Engineer: The target is a DUF6891 domain-containing protein from Polyangiaceae. Its binding site combines strands and loops with a few helical residues, and the binder is a 65-residue minibinder.

Target sequence: MSEHGHLFDEVRRIVQAGRSKKDLFDAVKTMTADPNTASIAGKLRGYAAKLWNQAEFEEKSWRGVSTNDRIDKAFEFLEQAGIFAAQDYWCCSSCGHSAAAEAMTERKTRGYVFYHQQDTERGVEGEGLMLAYGSYEGEDEKTVAIAREICAALDRFGVPHEWNGSPMTRIFVEPFEWRKRRATTVPPIPPGERGKVLSRKPRDDSGGDASTEEAAPKTPEFDARLTHPDGRVWMARMGDGALELRIRDAEGDEFNRVVKSKNPRADLESRIAELQAEGFSVAGD

Starting binder: MRRLLPALQPKGQKAAEEAARKYRSGEVTESEVREFLEKMFGPPPTPRGRELYEDFLRYFRELRR

The predicted pose of the binder on its target:
Amino acid sequence: MSEHGHLFDEVRRIVQAGRSKKDLFDAVKTMTADPNTASIAGKLRGYAAKLWNQAEFEEKSWRGVSTNDRIDKAFEFLEQAGIFAAQDYWCCSSCGHSAAAEAMTERKTRGYVFYHQQDTERGVEGEGLMLAYGSYEGEDEKTVAIAREICAALDRFGVPHEWNGSPMTRIFVEPFEWRKRRATTVPPIPPGERGKVLSRKPRDDSGGDASTEEAAPKTPEFDARLTHPDGRVWMARMGDGALELRIRDAEGDEFNRVVKSKNPRADLESRIAELQAEGFSVAGD
Amino acid sequence: MRRLLPALQPKGQKAAEEAARKYRSGEVTESEVREFLEKMFGPPPTPRGRELYEDFLRYFRELRR
Repeated sequence: MSEHGHLFDEVRRIVQAGRSKKDLFDAVKTMTADPNTASIAGKLRGYAAKLWNQAEFEEKSWRGVSTNDRIDKAFEFLEQAGIFAAQDYWCCSSCGHSAAAEAMTERKTRGYVFYHQQDTERGVEGEGLMLAYGSYEGEDEKTVAIAREICAALDRFGVPHEWNGSPMTRIFVEPFEWRKRRATTVPPIPPGERGKVLSRKPRDDSGGDASTEEAAPKTPEFDARLTHPDGRVWMARMGDGALELRIRDAEGDEFNRVVKSKNPRADLESRIAELQAEGFSVAGD
Repeated sequence: MRRLLPALQPKGQKAAEEAARKYRSGEVTESEVREFLEKMFGPPPTPRGRELYEDFLRYFRELRR
């Protein structure tokens, strides 16, 4: 690899990410504006043109709707629902979260979702794709709600994924073959596979004021509350197709979790029995 | 833990780094580490969440090797 090999690698990543031709050549221009790299400007530009043409040619051989196409649609849907959504967005988690929070504030969106360039690198290798997210308020309960909307959009467009319900973990799109199209219209999802349009979010789900209050609930509407002698607390509320959990550890730290459930009552009852076997007691009214 | 952090949101990364510090110093026990990991990856666990739990637990045990 030449002493400038990392620049050629970066050009390849930009093409693989499905970025526009303009983005590609603007990046080449920026990379070669420095005196230390100016000498390879022609070679790097020629390489970029070659890779671009190869990618356009290969893309023509793709048939059907890819997982990347479905992710494109899910992200477009989320944008229309008031969630900032960006692909191949900045280099890493910290840069991506900072930039997304700024974009969310500027556009007045309710939250954001993205994957960054290092996520793209894993996705191109077939290792799956991790999605980062956040909420305008930054509180755990609001962030969990944003993540649930993202998962619903992924379900709607048929993107296999996994999320454990915790605002501490990212949403994982299960491994798939990377076939990201260049700045072109995504093919329509076949009618027989198209999910129903999610109900437009009327303001009633988000109609409560944006609150700075911590996500820990003040409401008495938990379906179960269990305590352990060491100070741990486990609370659950049955939601539509889910259990919404709030857990307090022995040190008093609280976190929320949303667990998908086909039968929330049965799952709740089973979990209560398991917790009681571990030494938890059901709190009285 | 560098290999495992990409699966976490920033709040999770900070919590995992603090737990690792406390465990290495002896401030917390392995039992407390297991409770922390259960809190983070949650019951009932998902397949990915269970994998992360086991990977982090193995990492934490190596801190005291």

How do the two meet?

Analyst: The structures are predictions, and every change in binding is computed from them, not measured. The binder's Pro6, Ala7 and Gln9 lie along the target loop from Pro167 to Arg170, while Pro10 and Lys11 reach target His97 and Asp140. Binder Met40 and Phe41 meet the target between Asn164 and Thr169, and binder Thr46 and Arg48 cover target Glu162 and Phe172. This design is the current lead until another outperforms it.

Engineer: What does Pro10Glu do, at the start of the binder's first helix?

Analyst: Computed binding goes down sharply. Proline rests against target His97, whereas the glutamate design cannot be placed reliably on the target. The rigid ring may both fit the histidine and set the shape of the helix entrance.

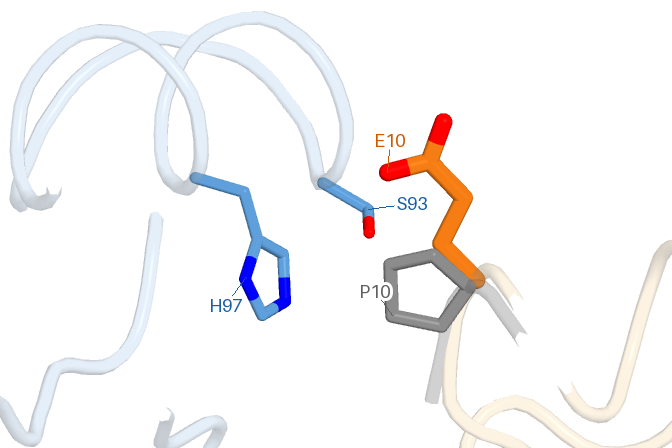
Pro10Glu overlaid on the earlier pose, with the old side chain in gray, the new one in orange, and target Ser93 and His97 in blue. In every panel, a dashed line is a polar contact in that particular model; the text goes by what most predictions agree on, which may be fewer bonds.

Engineer: And Lys11Gly, next along that helix?

Analyst: The prediction is essentially level, so the current lead stays. The salt bridge to target Asp140 disappears, glycine only grazes target Met168, and the binder shifts. That charge pair appears dispensable.

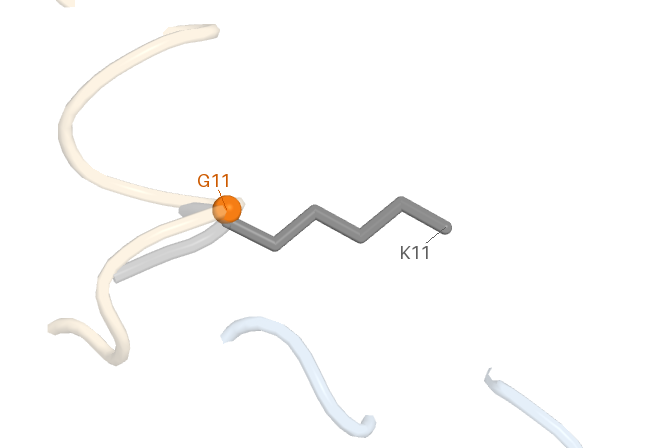
Lys11Gly, with the old binder overlaid on the new pose and no target residue near enough to draw.

Engineer: What about Pro10Glu together with the loop mutation Thr46Ser?

Analyst: That is a large predicted loss. Binder Pro10 and Thr46 originally touch target His97 and Glu162, respectively, and no dependable arrangement emerges once they change. Pro10Glu does this alone, so the design says little about serine.

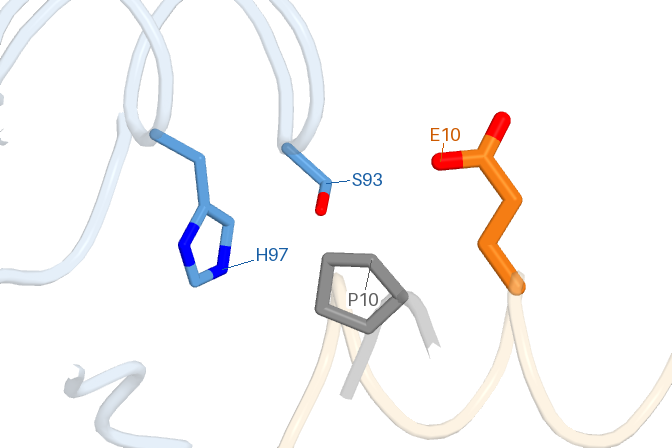
Pro10Glu on the earlier pose, beside target Ser93 and His97.

Engineer: How does Pro10Lys fare with Pro44Gly, in the loop after the binder's second helix?

Analyst: It falls far behind in the prediction. Binder Pro44 has no stable target contact to lose, but Pro10 has target His97, and the binder's placement again becomes uncertain. The mutations aren't separated, though losses with either charge at position 10 suggest that removing proline is the problem.

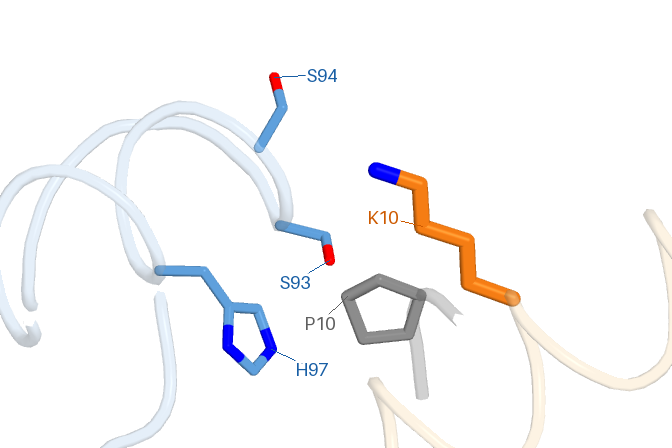
Pro10Lys on the earlier pose, with target Ser93, Ser94 and His97.

Engineer: What happens with Pro44Glu and Thr46Ser, both in that binder loop?

Analyst: Computed binding goes up, and this design becomes the current lead. Where threonine simply leans on target Glu162, serine hydrogen-bonds to it, and the pose shifts. Position 44 makes no lasting contact before or after. A smaller side chain may present its hydroxyl to the carboxylate more easily, or losing proline may relax the loop, but neither mutation can take the credit alone.

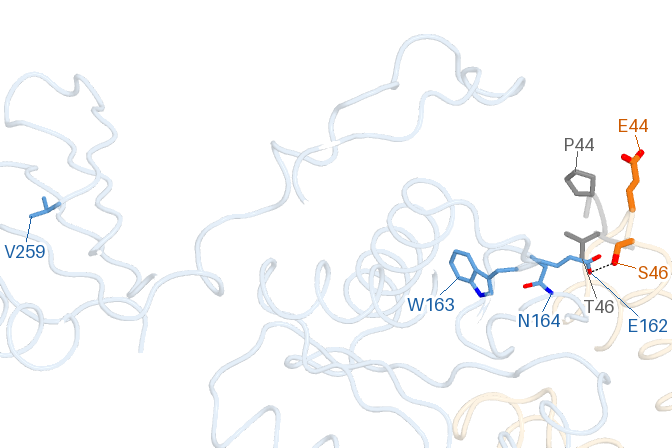
Thr46Ser and Pro44Glu, with target Glu162, Trp163, Asn164 and Val259.

Engineer: With those carried forward, what do Leu8Asp in the binder's opening loop and Ala15Met in its first helix do?

Analyst: The calculation strongly disfavors them. Binder Leu8 only brushes target Met168, Thr169 and Arg170, and binder Ala15 just reaches Met168, yet the new design has no trustworthy bound position. Such light contacts don't explain the loss or show which mutation causes it.

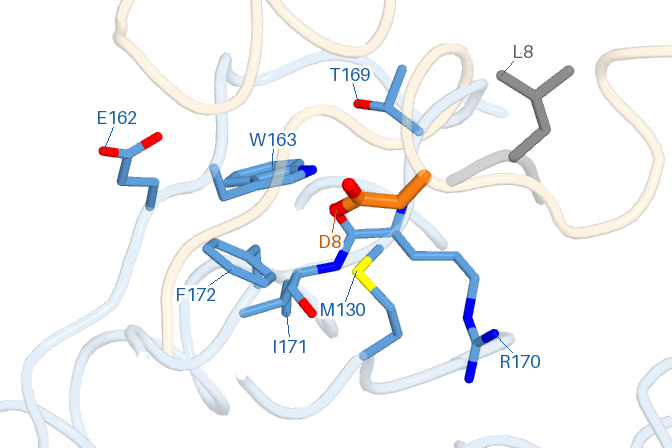
Leu8Asp on the earlier pose, among target residues including Met130, Thr169, Arg170 and Phe172.

Engineer: And Pro10Glu on this current lead?

Analyst: It underperforms badly in silico. The ring that meets target His97 is gone, and the binder's position is once more unresolved. The changes at binder positions 44 and 46 don't compensate.

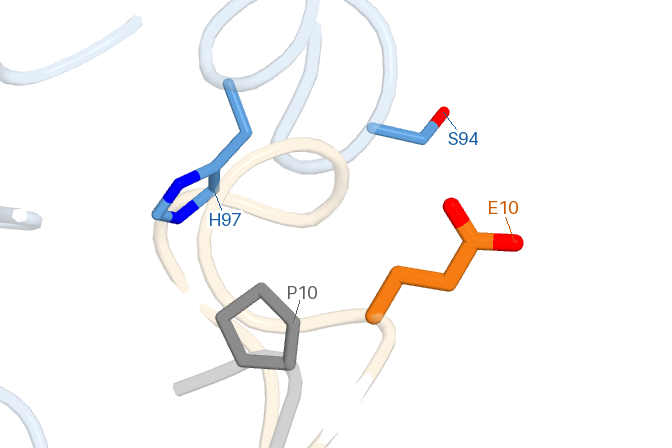
Pro10Glu on the earlier pose, near target Ser94 and His97.

Engineer: What about Gln9Asn, just before the binder's first helix?

Analyst: It gives a predicted loss. Glutamine hydrogen-bonds to the backbone of target Tyr133, pairs backbones with target Met168, and nestles against Tyr133 and the target stretch from Pro167 to Arg170. Asparagine keeps those bonds and adds one to the Pro167 backbone, but loses packing against Pro167 and Thr169. One methylene shorter, it probably fills the site less well.

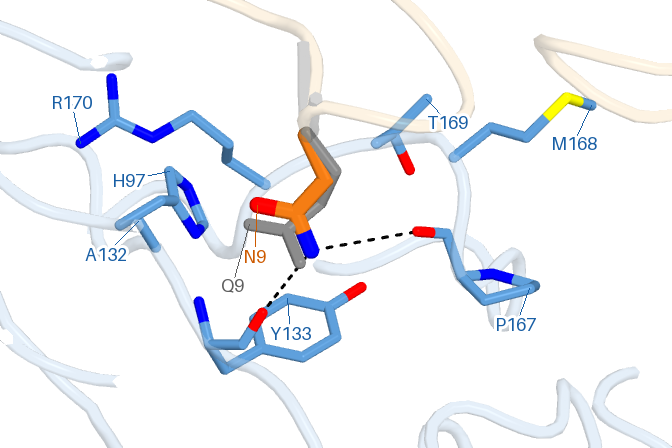
Gln9Asn, with the old binder on the new pose and target residues including Tyr133, Pro167, Met168 and Thr169.

Engineer: How does Arg48Leu do, in the binder's third helix?

Analyst: It comes out behind in the prediction. Both side chains lie against target Phe172, and Leu48 adds a backbone hydrogen bond to target Glu162 as the binder moves. The contacts don't account for the loss, although arginine's positive charge may suit the nearby glutamate.

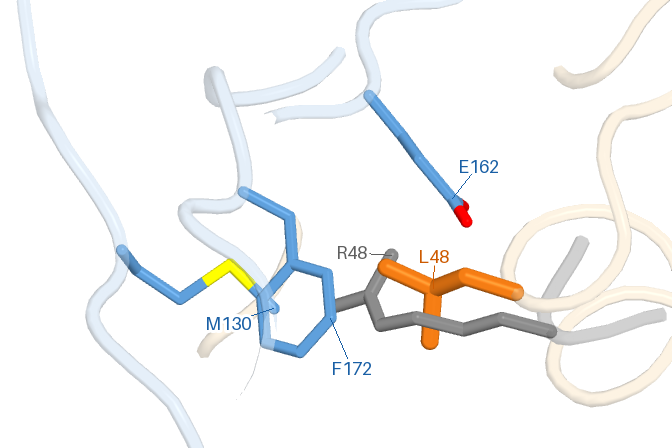
Arg48Leu, with target Met130, Glu162 and Phe172.

Engineer: Suppose Gln9Asn comes with Lys11Glu.

Analyst: Computed binding goes down. Binder Asn9 again bonds to the target backbone, this time losing packing against target Pro167 and Arg170. Binder Glu11 gives up lysine's salt bridge to target Asp140 and only skims target Met168. The result resembles Gln9Asn alone, so the charge reversal need not be contributing.

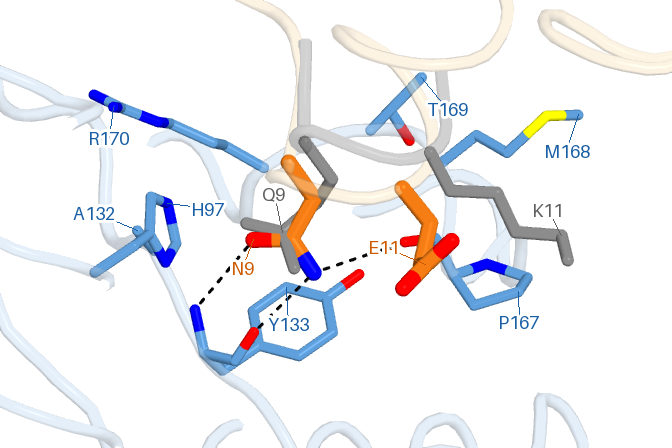
Gln9Asn and Lys11Glu, with target residues including Tyr133, Pro167, Met168 and Arg170.

Engineer: What about Lys39Arg and Met40Glu, in the binder's second helix?

Analyst: The pair underperforms in silico. Position 39 loses its faint touch on target Met168. Binder Glu40 still lies against that methionine but lacks the backbone hydrogen bond Met40 makes to target Asn164. The pose adjusts, bringing binder Phe41 against Met168 and binder Glu44 against Asn164. A carboxylate is plausibly a poorer partner for a greasy methionine, though the two mutations aren't separated.

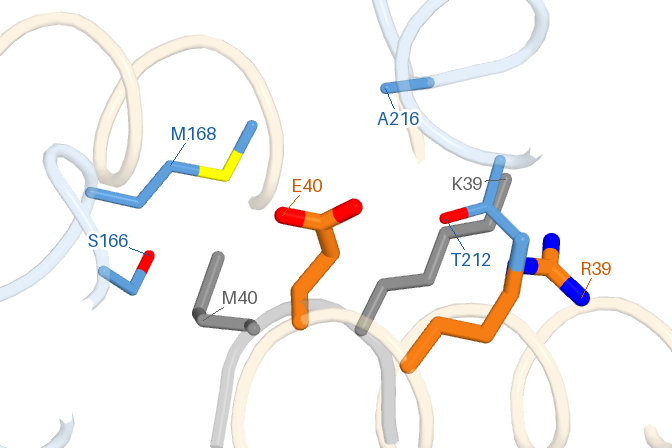
Met40Glu and Lys39Arg, with the old binder on the new pose and target Ser166, Met168, Thr212 and Ala216.

Engineer: And Lys11Glu by itself?

Analyst: Computed binding is about unchanged, and the current lead stays. Lysine's packing and salt bridge with target Asp140 vanish, and glutamate finds no regular partner, while binder Arg48 gains contact with target Met130. As with glycine, the bridge seems to be worth little, perhaps because water competes for both charges.

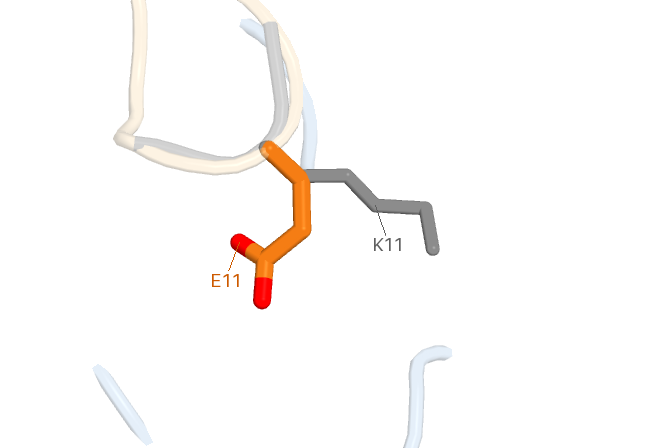
Lys11Glu, with the old binder on the new pose and no target residue within drawing distance.

Engineer: What does Gln9Arg do?

Analyst: It brings a large predicted loss. Arginine preserves the hydrogen bonds to target Tyr133 and Met168, trades packing against target Pro167 for a bond to its backbone, and shifts the pose. Asparagine makes that trade too, so glutamine's fit against Pro167 may matter. The similar contacts leave the size of this loss unexplained, though extra bulk and charge could contribute.

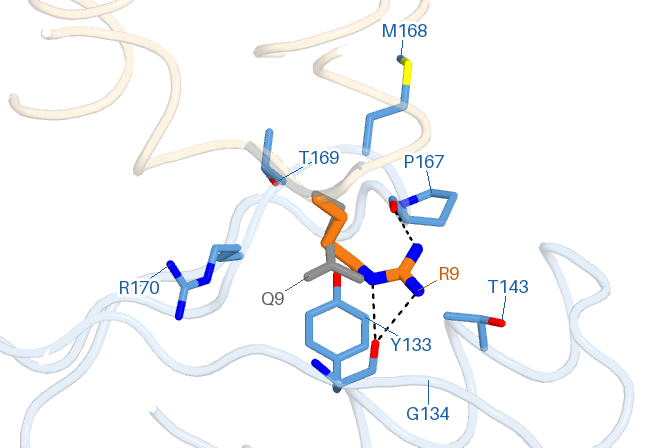
Gln9Arg, with the old binder on the new pose and target residues including Tyr133, Pro167, Met168 and Arg170.

Engineer: What does Ala7Asn do, in the binder's opening loop?

Analyst: It brings a predicted gain and joins Pro44Glu and Thr46Ser in the current lead. The backbone pairing with target Arg170 persists, and the longer side chain now reaches target Met130. That added packing probably helps, even though binder Pro6 loses its contact with target Arg122.

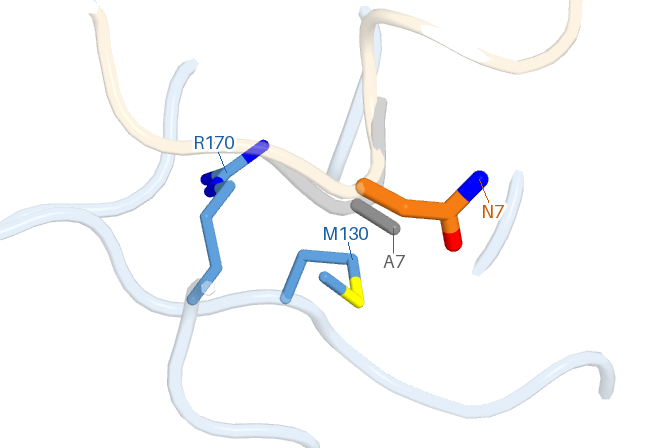
Ala7Asn, with target Met130 and Arg170.

Engineer: With Asn7 in the binder, how does Pro10Glu fare?

Analyst: Computed binding drops steeply. Proline still sits against target His97 in the current lead, and glutamate again leaves the binding arrangement uncertain. The preference for proline holds in every background tried.

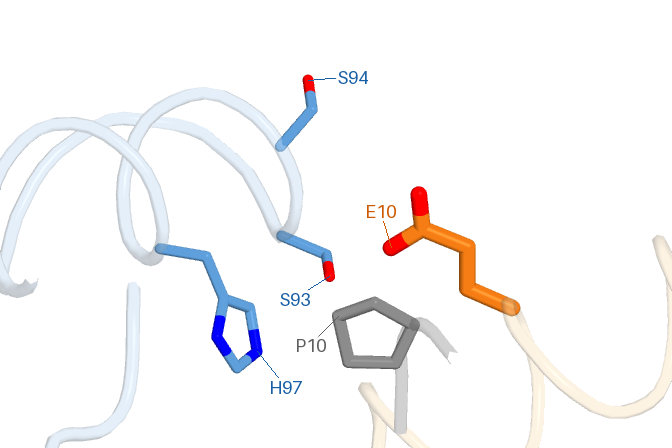
Pro10Glu on the earlier pose, alongside target Ser93, Ser94 and His97.

Engineer: What about Met40Thr with Arg48Phe?

Analyst: That design is heavily disfavored by the calculation. Binder Thr40 keeps the backbone bond to target Asn164 but no longer packs against target Met168. Binder Phe48 retains target Phe172 and exchanges target Glu162 for Met130. Elsewhere, binder Gln13 gains a hydrogen bond to target Ser93, while binder Asn7 loses its backbone pairing with target Arg170. Any of the lost contacts could matter, and neither mutation can be singled out.

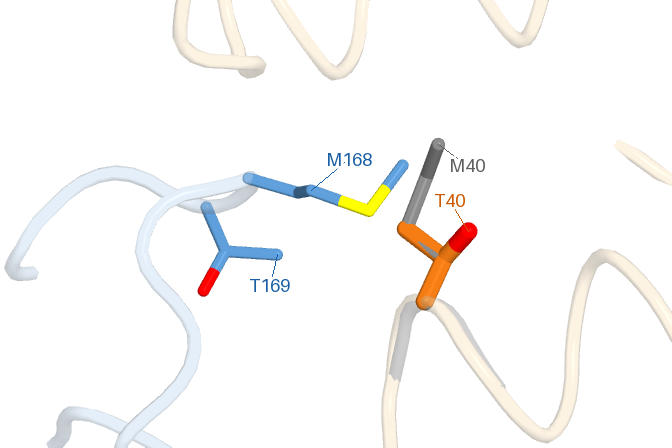
Met40Thr, with the old binder on the new pose and target Met168 and Thr169.

Engineer: And Lys11His with Met40Asn?

Analyst: It comes out far behind in the prediction. Binder His11 lacks the salt bridge and only grazes target Gly138 and Asp140. Binder Asn40 still meets target Met168, but its backbone bond moves from target Asn164 to Ser166, and the shifted pose brings binder Ala15 against Met168. Since position 11 tolerates other replacements, losing the hydrophobic Met40 is the likelier cause, though histidine isn't tested alone.

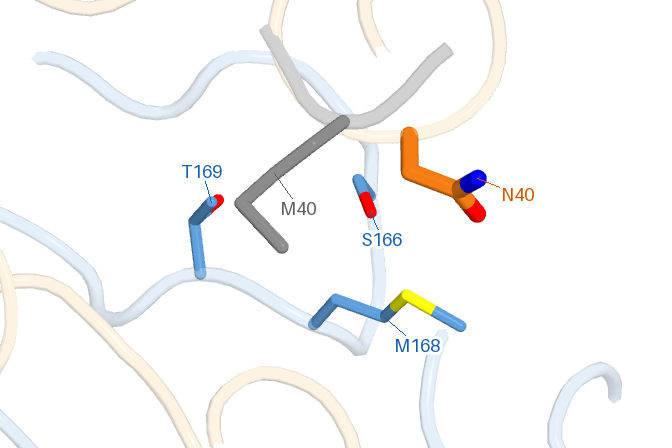
Met40Asn, with target Ser166, Met168 and Thr169.

Engineer: Which design is best overall?

Analyst: The one carrying Ala7Asn, Pro44Glu and Thr46Ser. It outperforms the starting binder in silico, and its interface is predicted with confidence.

Final binder: MRRLLPNLQPKGQKAAEEAARKYRSGEVTESEVREFLEKMFGPEPSPRGRELYEDFLRYFRELRR

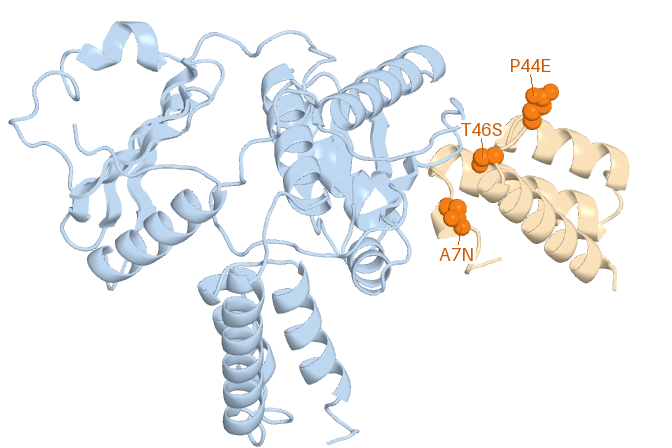
The whole final complex, with the target in pale blue, the binder in pale orange, and the side chains from Ala7Asn, Pro44Glu and Thr46Ser as orange spheres.

Engineer: So what does this target want from a binder?

Analyst: The predictions favor a binder loop that pairs its backbone with target Met168 and Arg170. Along that part of the binder, they favor asparagine at 7 reaching target Met130, glutamine at 9 fitted against target Tyr133 and Pro167, and proline at 10 against target His97. They disfavor asparagine or arginine at 9, and every design with a charged residue at 10.

Farther along, they favor arginine over leucine at binder position 48, beside target Glu162 and Phe172. On evidence from paired mutations only, they also favor a hydrophobic methionine at 40 against target Met168, and a serine at 46 hydrogen-bonded to Glu162, accompanied by glutamate at 44. Designs with polar or acidic residues at 40 fall behind, as does Leu8Asp with Ala15Met. Binder position 11 accepts glycine or glutamate despite losing its salt bridge. Overall, the predictions seem to favor preserving close side-chain fit over simply adding polar contacts.